Biochemist: How does a nanobody grip a largely helical surface where greasy leucines sit among glutamines and acidic side chains? The target is a Bacillaceae phage tail assembly protein, or possibly one domain of it.

Target: MIEVKLTKPIEIDGKKIEVIKLDLEGLTGADILEVERELRANRTQFNILSQETQLAIAARASGIIADELQKLHWSDFLDVTAQVQLFLLGMESEEQETSEKQQ

Starting nanobody: QVKLEESGGGLVQAGGSLRLSCAASGRTFDILVVGWFRQTPGKERELVAAIVVRNGTTHYADSVKGRFTISRDNAKSTVYLQMNSLKPEDTAVYYCAASVIFGEELYWGPGTQVTVSS

Computed backbone of the complex, before any changes:
Amino acid sequence: MIEVKLTKPIEIDGKKIEVIKLDLEGLTGADILEVERELRANRTQFNILSQETQLAIAARASGIIADELQKLHWSDFLDVTAQVQLFLLGMESEEQETSEKQQ
Amino acid sequence: QVKLEESGGGLVQAGGSLRLSCAASGRTFDILVVGWFRQTPGKERELVAAIVVRNGTTHYADSVKGRFTISRDNAKSTVYLQMNSLKPEDTAVYYCAASVIFGEELYWGPGTQVTVSS
């Protein structure tokens, strides 16, 4: 569980949110397929370097819908999406290492 | 536009240390994540370590955990990779790369050679 402290808390359903909790390791293939579907519906491509992809993944990892996450102050938004990007880059690298060992 | 330039590579004996620097210039305010990648001939680049520039959160490949440390100096727009306990298998060209706000690709430096002799 990765936590991102907000510099400017937001309110969701009357509750003050001061920390975004991201369960990135708990994401499943179903989560990723749903993200891809949402991006395709918005006529965008899945790209681990784009903020739009990272936001959609953050929504599934936090249980906070993307529209509510878009209320984040710009700097907090960057911190959340950068944390997702860091995780995705690490996953891609681990997959390459596994393939090399099996060959 | 962001420009990256690596330095600090060279030849070192196994068990030794090197410190790589990645100096950024241009629109450095836009930089989000800086990563160090390495590549040996015939293989794809692999991520070694990465850092979120704004808050210092890091990630390391399993092969370098405990031996390598990534750090930042935001005042100098520079990211460092301290490489300790070097092994011959660490021999590679090391590249720094950066992601930026609104970017959909990584910006790459030209690379620096690290050679670890047995």
């Amino acid at each position: 569980m990765i936590e991102v402290k907000l510099t400017k808390p937001i309110e969701i359903d009357g509750k003050k949110i001061e920390v975004i909790k991201l369960d990135l390791e708990g994401l499943t293939g179903a989560d990723i397929l749903e993200v891809e579907r949402e991006l395709r519906a918005n006529r965008t491509q899945f790209n681990i370097l784009s903020q739009e992809t990272q936001l959609a993944i953050a929504a599934r990892a936090s249980g906070i819908i993307a529209d509510e996450l878009q209320k984040l102050h710009w700097s907090d938004f960057l911190d959340v999406t950068a944390q997702v990007q860091l995780f995705l880059l690490g996953m891609e690298s681990e997959e390459q290492e596994t393939s090399e060992k099996q060959q | 536009q962001v420009k990256l330039e690596e330095s600090g590579g060279g030849l070192v004996q196994a068990g030794g240390s090197l410190r790589l620097s990645c100096a950024a210039s241009g629109r450095t305010f836009d930089i989000l994540v800086v990563g160090w990648f390495r590549q040996t001939p015939g293989k794809e680049r692999e991520l070694v370590a990465a850092i979120v520039v704004r808050n210092g959160t890091t990630h390391y490949a399993d092969s370098v955990k405990g031996r390598f440390t990534i750090s930042r100096d935001n005042a100098k727009s520079t990211v460092y990779l301290q490489m300790n306990s070097l092994k011959p298998e660490d021999t590679a060209v090391y590249y720094c790369a950066a992601s930026v706000i609104f970017g959909e690709e990584l910006y790459w430096g030209p690379g620096t050679q690290v050679t670890v002799s047995s």

Structural biologist: Every structure and binding effect here is computed, and none is measured. Numbering runs sequentially along each chain, with no antibody scheme. Replacements are always in the binder, and the residues they touch are the target's.

Biochemist: In CDR2, R54 salt-bridges target D79 and contacts S75 and L78; in CDR3, L106 rests on L49. What do R54→D and L106→Y do to predicted affinity?

Structural biologist: They lower it sharply. Y106 adds contact with L89, but D54 puts a negative charge beside D79, probably turning attraction into repulsion.

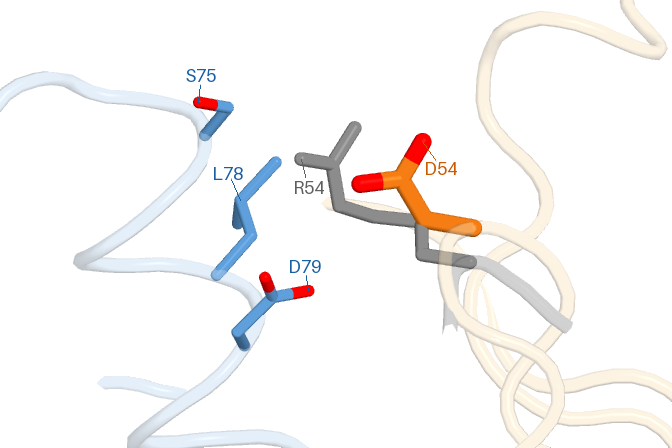
R54→D near target S75, L78 and D79, with the old side chain gray, the new orange and target residues blue. Each close-up shows one of several predicted models, with close polar atoms joined by dashes; the text goes by what most predictions agree on, which may be fewer bonds.

Biochemist: L32, in CDR1, leans on target L78. Tell me whether L32→A with L106→V leaves predicted binding better or worse.

Structural biologist: Worse. A32 only grazes Q85, while V106 still meets L49. CDR3's hydrogen bonds also rearrange, so the cause is unclear.

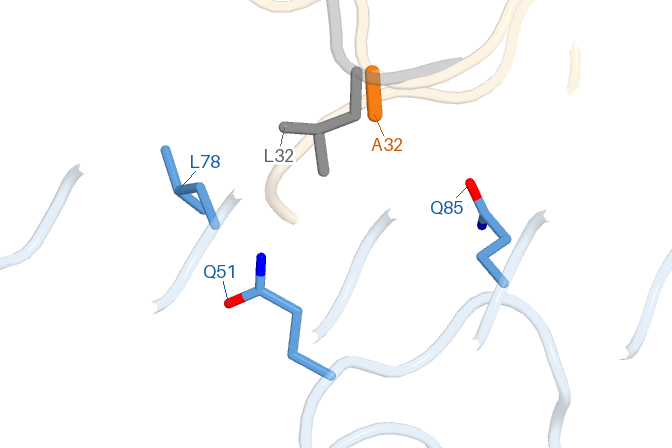
L32→A with target Q51, L78 and Q85.

Biochemist: I51 and T58 in CDR2 skim target L86, and S99 in CDR3 hydrogen-bonds to Q85. If I introduce I51→G, T58→F and S99→N, does predicted binding go down?

Structural biologist: Yes, steeply. N99 keeps the bond, but F58 makes no lasting contact. Glycine at 51 may loosen CDR2's support.

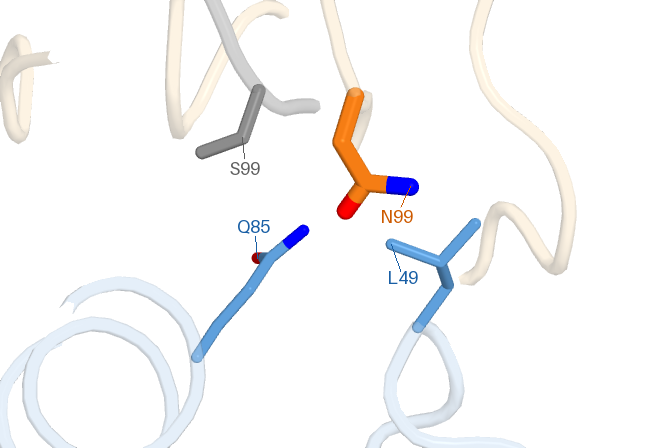
S99→N with target L49 and Q85.

Biochemist: If L32→G and R54→K were made, at the contacts with target L78 and D79, would modelled binding suffer?

Structural biologist: Yes, badly. K54 keeps the salt bridge, but neither new residue holds L78. Charge alone may be insufficient, or glycine may make CDR1 too flexible.

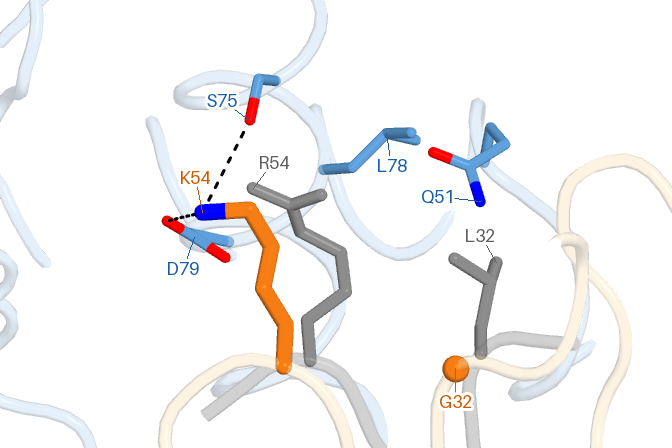
R54→K and L32→G with target Q51, S75, L78 and D79.

Biochemist: F102, in CDR3, touches target W74 and bonds to Q51 through its backbone. What does F102→Y do to predicted affinity, paired with L32→N at the L78 contact?

Structural biologist: It raises it, and both enter the running best. Y102 keeps the bond and lies against Q51, N32 brushes A82 and Q85, and binder N55 gains a hydrogen bond to D79. Polar groups may suit these glutamines, and leucine at 32 appears dispensable.

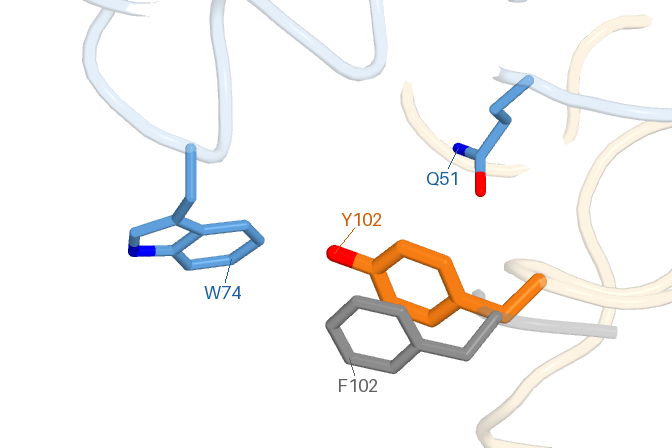
F102→Y with target Q51 and W74.

Biochemist: R54 pairs with target D79, Y102 bonds to Q51, and E104's backbone bonds to N47. Is predicted binding better or worse with R54→G, Y102→S and E104→R?

Structural biologist: Far worse, with no reliable bound arrangement to inspect. Removing a salt bridge and a ring while reversing a charge may be too disruptive.

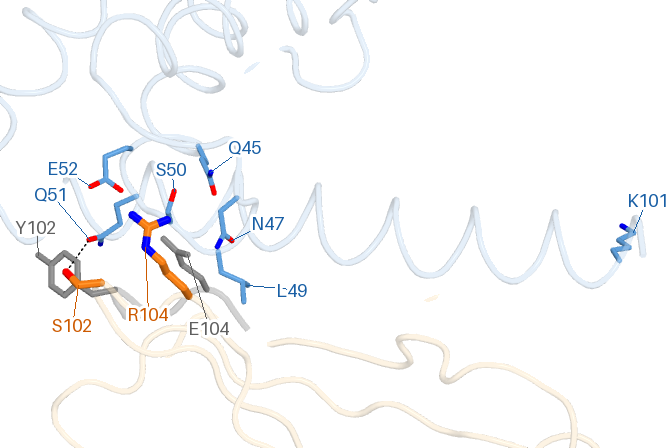
E104→R and Y102→S with target residues including N47, S50 and Q51.

Biochemist: A50, in CDR2, grazes target L86, and L106 covers L49. With A50→L and L106→N, does predicted binding drop?

Structural biologist: Yes, greatly, and the binder's placement becomes uncertain. Crowding at 50 or lost hydrophobic contact at 106 could be responsible.

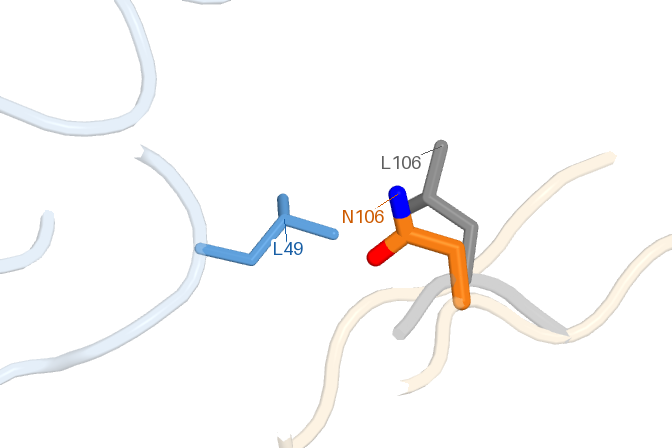
L106→N beside target L49, with the variant laid onto the earlier design's pose.

Biochemist: V33 in CDR1 meets target Q85, I101 in CDR3 meets L78, and L106 meets L49. Would V33→H, I101→Y and L106→F hurt modelled binding?

Structural biologist: Yes, severely. No convincing complex emerges, so I can only suspect that three rings overfill the interface.

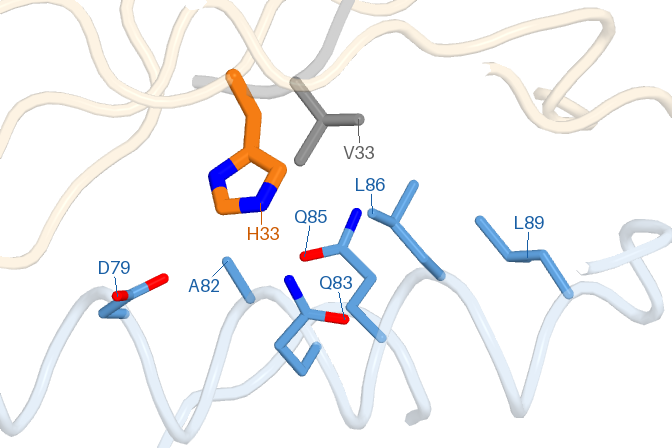
V33→H with target residues including A82, Q85, L86 and L89.

Biochemist: V33 lies on target Q85, and V52 in CDR2 on A82 and L86. What do V33→I and V52→I do to predicted affinity?

Structural biologist: They raise it, and both join the running best. I33 extends to L86 and L89, and I52 to Q83. An extra carbon each probably fills space along the helix, outweighing the hydrogen bonds lost by binder N55 and Y102.

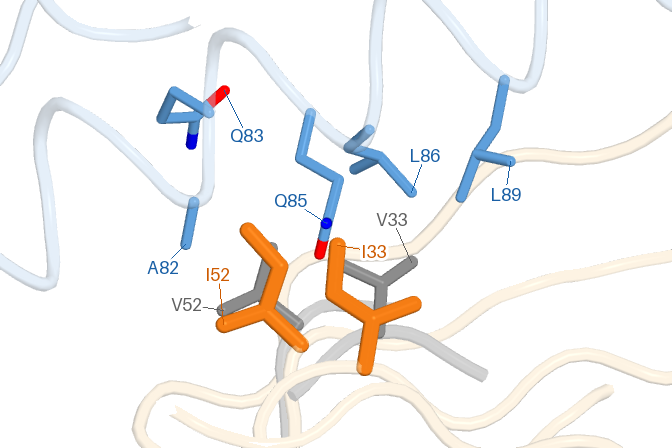
V33→I and V52→I with target A82, Q83, Q85, L86 and L89.

Biochemist: Y102 now just brushes target Q51, as E105 in CDR3 does L49. Do Y102→F and E105→S leave predicted binding better or worse?

Structural biologist: Neither; it looks about equal, so the running best stands. F102 sits closer against Q51 and S105 stays peripheral, suggesting that the hydroxyl and the charge contribute little.

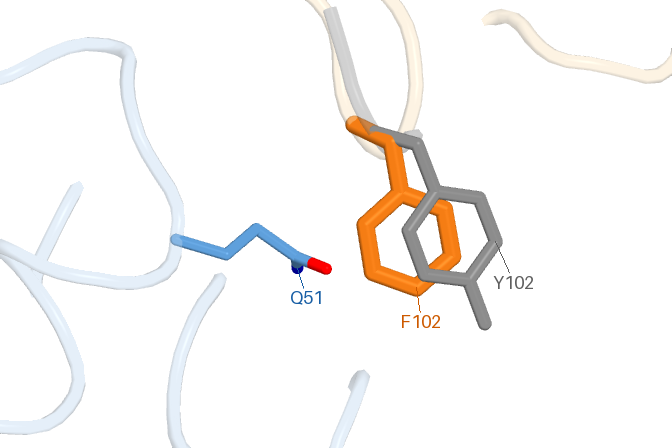
Y102→F beside target Q51.

Biochemist: N32 hydrogen-bonds to target Q85, R54 pairs with D79, and G103 in CDR3 skims L49 and S50. If I introduce N32→Y, R54→H and G103→V, does predicted binding fall?

Structural biologist: Yes, a long way. Y32 trades its bond for contact with A82, V103 adds little, and H54 loses the salt bridge, plausibly being too short and mostly uncharged.

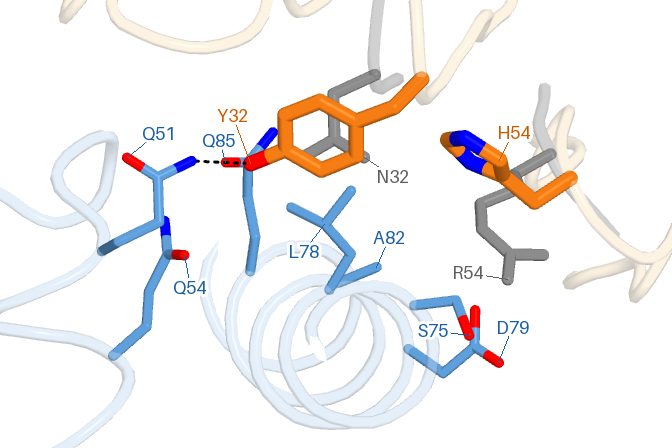
N32→Y and R54→H with target residues including D79, A82 and Q85.

Biochemist: V100, in CDR3, has no lasting target contact. If V100→T accompanied Y102→F and E105→S, beside target Q51 and L49, would modelled binding suffer?

Structural biologist: No, it would improve, and all three enter the running best. The other two were neutral together, which points to T100. It makes no steady contact either, but I101's backbone gains a hydrogen bond to Q51, so the loop may settle differently.

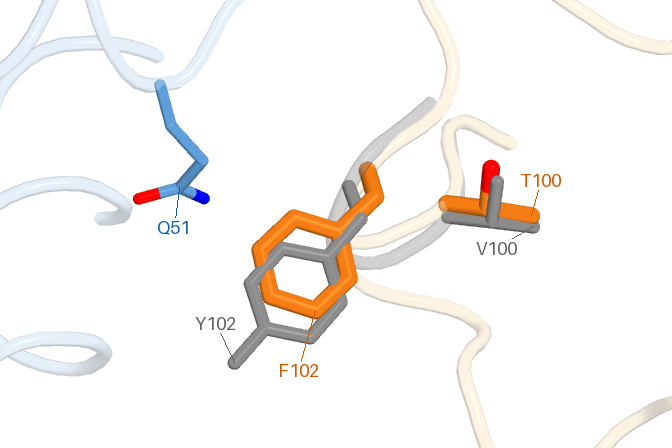
Y102→F and V100→T with target Q51.

Biochemist: I101 makes that bond and touches target L78, while S105 grazes L49. What do I101→L and S105→Q do to predicted affinity?

Structural biologist: They lower it. Q105 stays marginal, and L101 keeps L78 but loses the bond. Isoleucine's branching near the backbone may help position the loop.

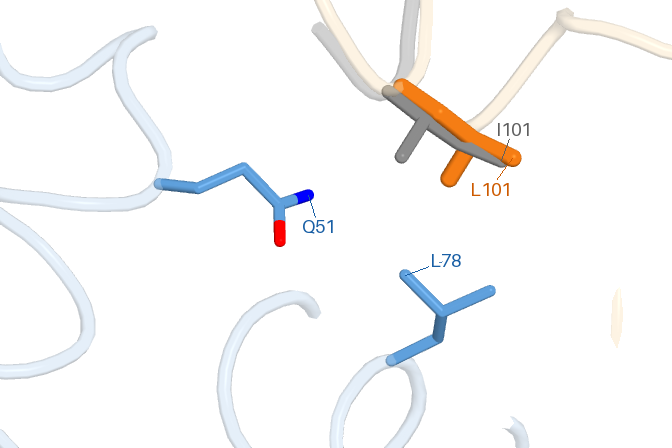
I101→L with target Q51 and L78.

Biochemist: I52 covers target A82, Q83 and L86, T58 skims L86, and I101 holds Q51 and L78. Is predicted binding better or worse with I52→P, T58→G and I101→L?

Structural biologist: Much worse. P52 retains only L86, G58 has no stable contact, and L101 again loses Q51. Proline and glycine may also distort CDR2.

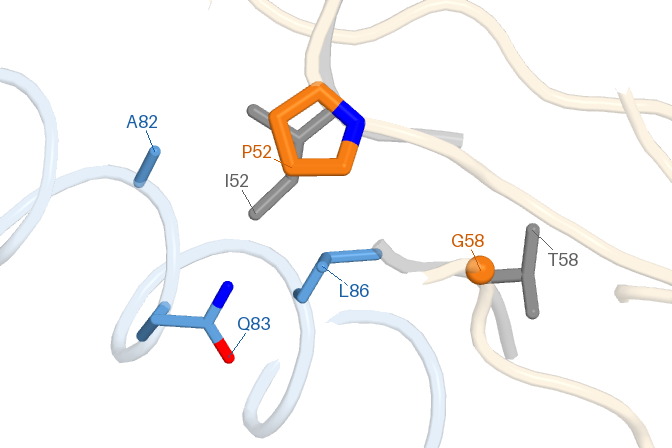
I52→P and T58→G with target A82, Q83 and L86.

Biochemist: In CDR2, A50 grazes target L86, T57 grazes Q83 and L86, and R54 holds S75 and D79. With A50→G, R54→W and T57→R, does predicted binding go down?

Structural biologist: Yes, heavily. G50 still grazes L86, W54 lies on L78 and D79, and R57 takes over the salt bridge. The bond to S75's backbone is gone, so the arginine's position may matter.

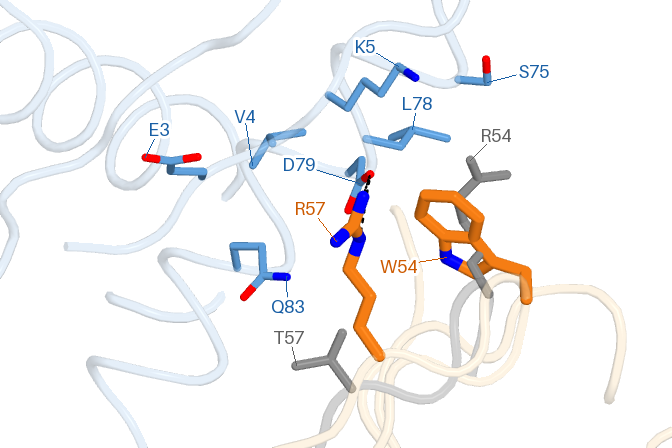
R54→W and T57→R with target residues including S75, L78, D79 and Q83.

Biochemist: I33 spans target Q85, L86 and L89, and S105 brushes L49. Would modelled binding suffer from I33→N and S105→P?

Structural biologist: Yes, greatly, leaving no trustworthy pose. Asparagine probably suits those leucines poorly, and proline could bend CDR3.

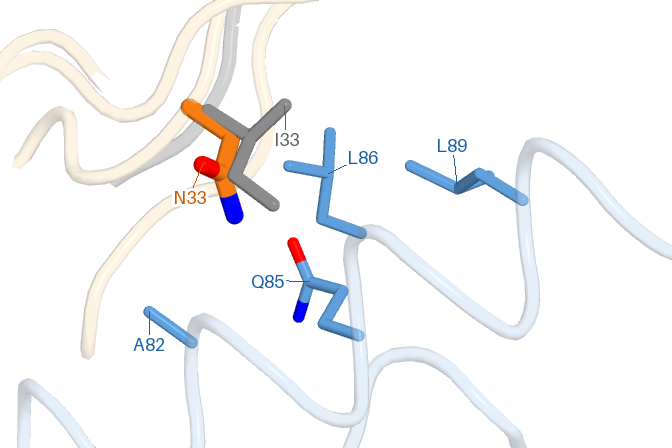
I33→N with target A82, Q85, L86 and L89, the variant laid onto the earlier design's pose.

Biochemist: N32 lightly touches target Q51, A82 and Q85, and T58 skims L86. What do N32→L and T58→F do to predicted affinity?

Structural biologist: They lower it. Both new residues make only glancing contacts, and binder I101 loses its bond to Q51. Asparagine may support that loop indirectly, though F58 could share the blame.

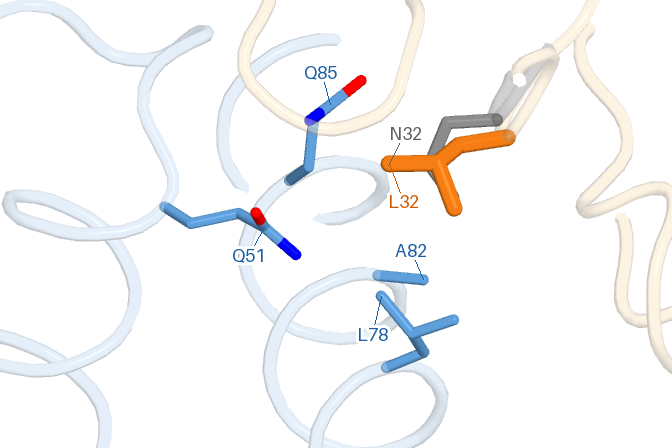
N32→L with target Q51, L78, A82 and Q85.

Biochemist: Take I33→E, against target Q85, L86 and L89, with L106→F, against L49. Is predicted binding better or worse?

Structural biologist: Far worse. F106 adds L89, while E33 gives it up and hydrogen-bonds to Q85. Burying a charge beside L86 probably costs more than that bond repays.

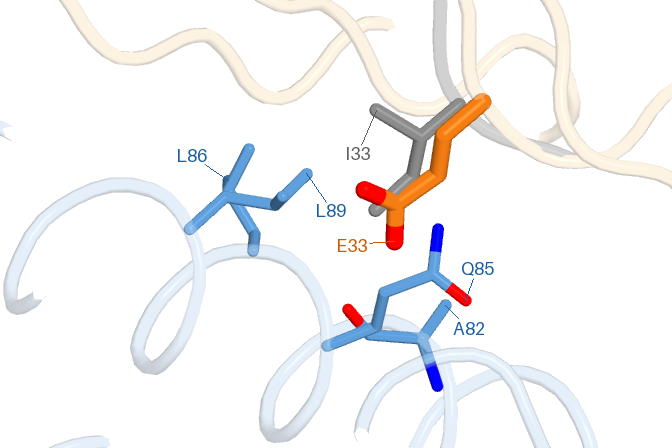
I33→E with target A82, Q85, L86 and L89.

Biochemist: R54 holds target S75 and D79, and H59 in CDR2 rests on L86 and G90. If I introduce R54→S and H59→F, does predicted binding drop?

Structural biologist: Yes, sharply. F59 preserves its contacts, but S54 hardly reaches D79, making the lost arginine the likelier cause.

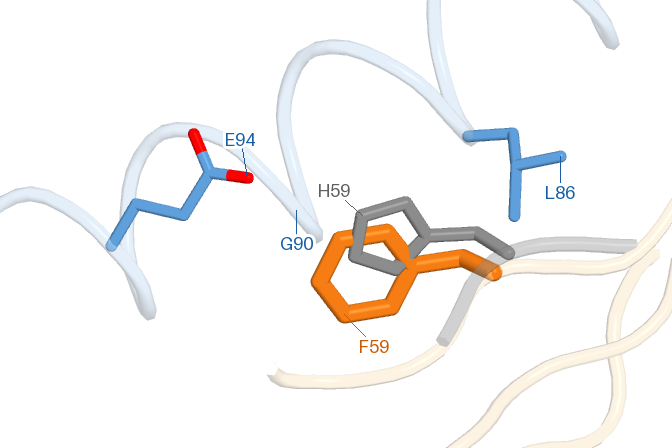
H59→F with target L86, G90 and E94.

Biochemist: Which design is best overall, and what does this target want?

Structural biologist: The one carrying L32→N, V33→I, V52→I, V100→T and E105→S, with F102 restored. It is predicted to bind far better than the start, through a confidently modelled interface.

Its sequence: QVKLEESGGGLVQAGGSLRLSCAASGRTFDINIVGWFRQTPGKERELVAAIIVRNGTTHYADSVKGRFTISRDNAKSTVYLQMNSLKPEDTAVYYCAASTIFGESLYWGPGTQVTVSS

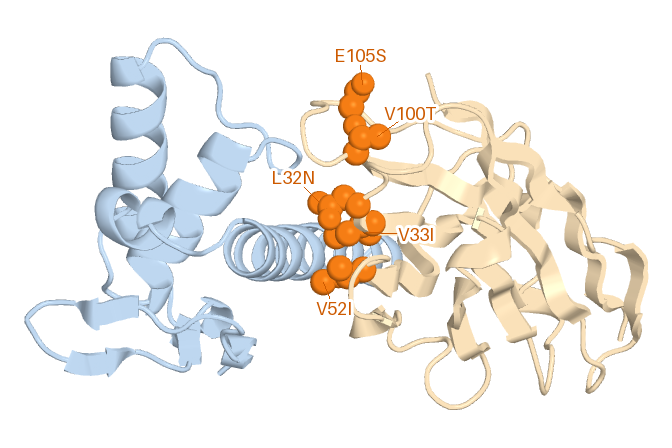
The whole final complex, target pale blue and binder pale orange, with side chains that differ from the start as orange spheres.

Structural biologist: The predictions favor isoleucines at binder 33 and 52, covering the target helix from A82 to L89, and arginine at 54, engaging D79 and S75's backbone. Binder H59 and framework L47 extend that contact, and S99 bonds to Q85. In CDR3, they favor T100, I101 against L78 and Q51, an aromatic ring at 102, and L106 on L49. A small polar asparagine appears to suit 32.

They disfavor replacing R54, putting polar or charged groups at 33, and introducing glycine or proline into the binding loops. Those replacements all came with others, so each individual lesson remains an inference.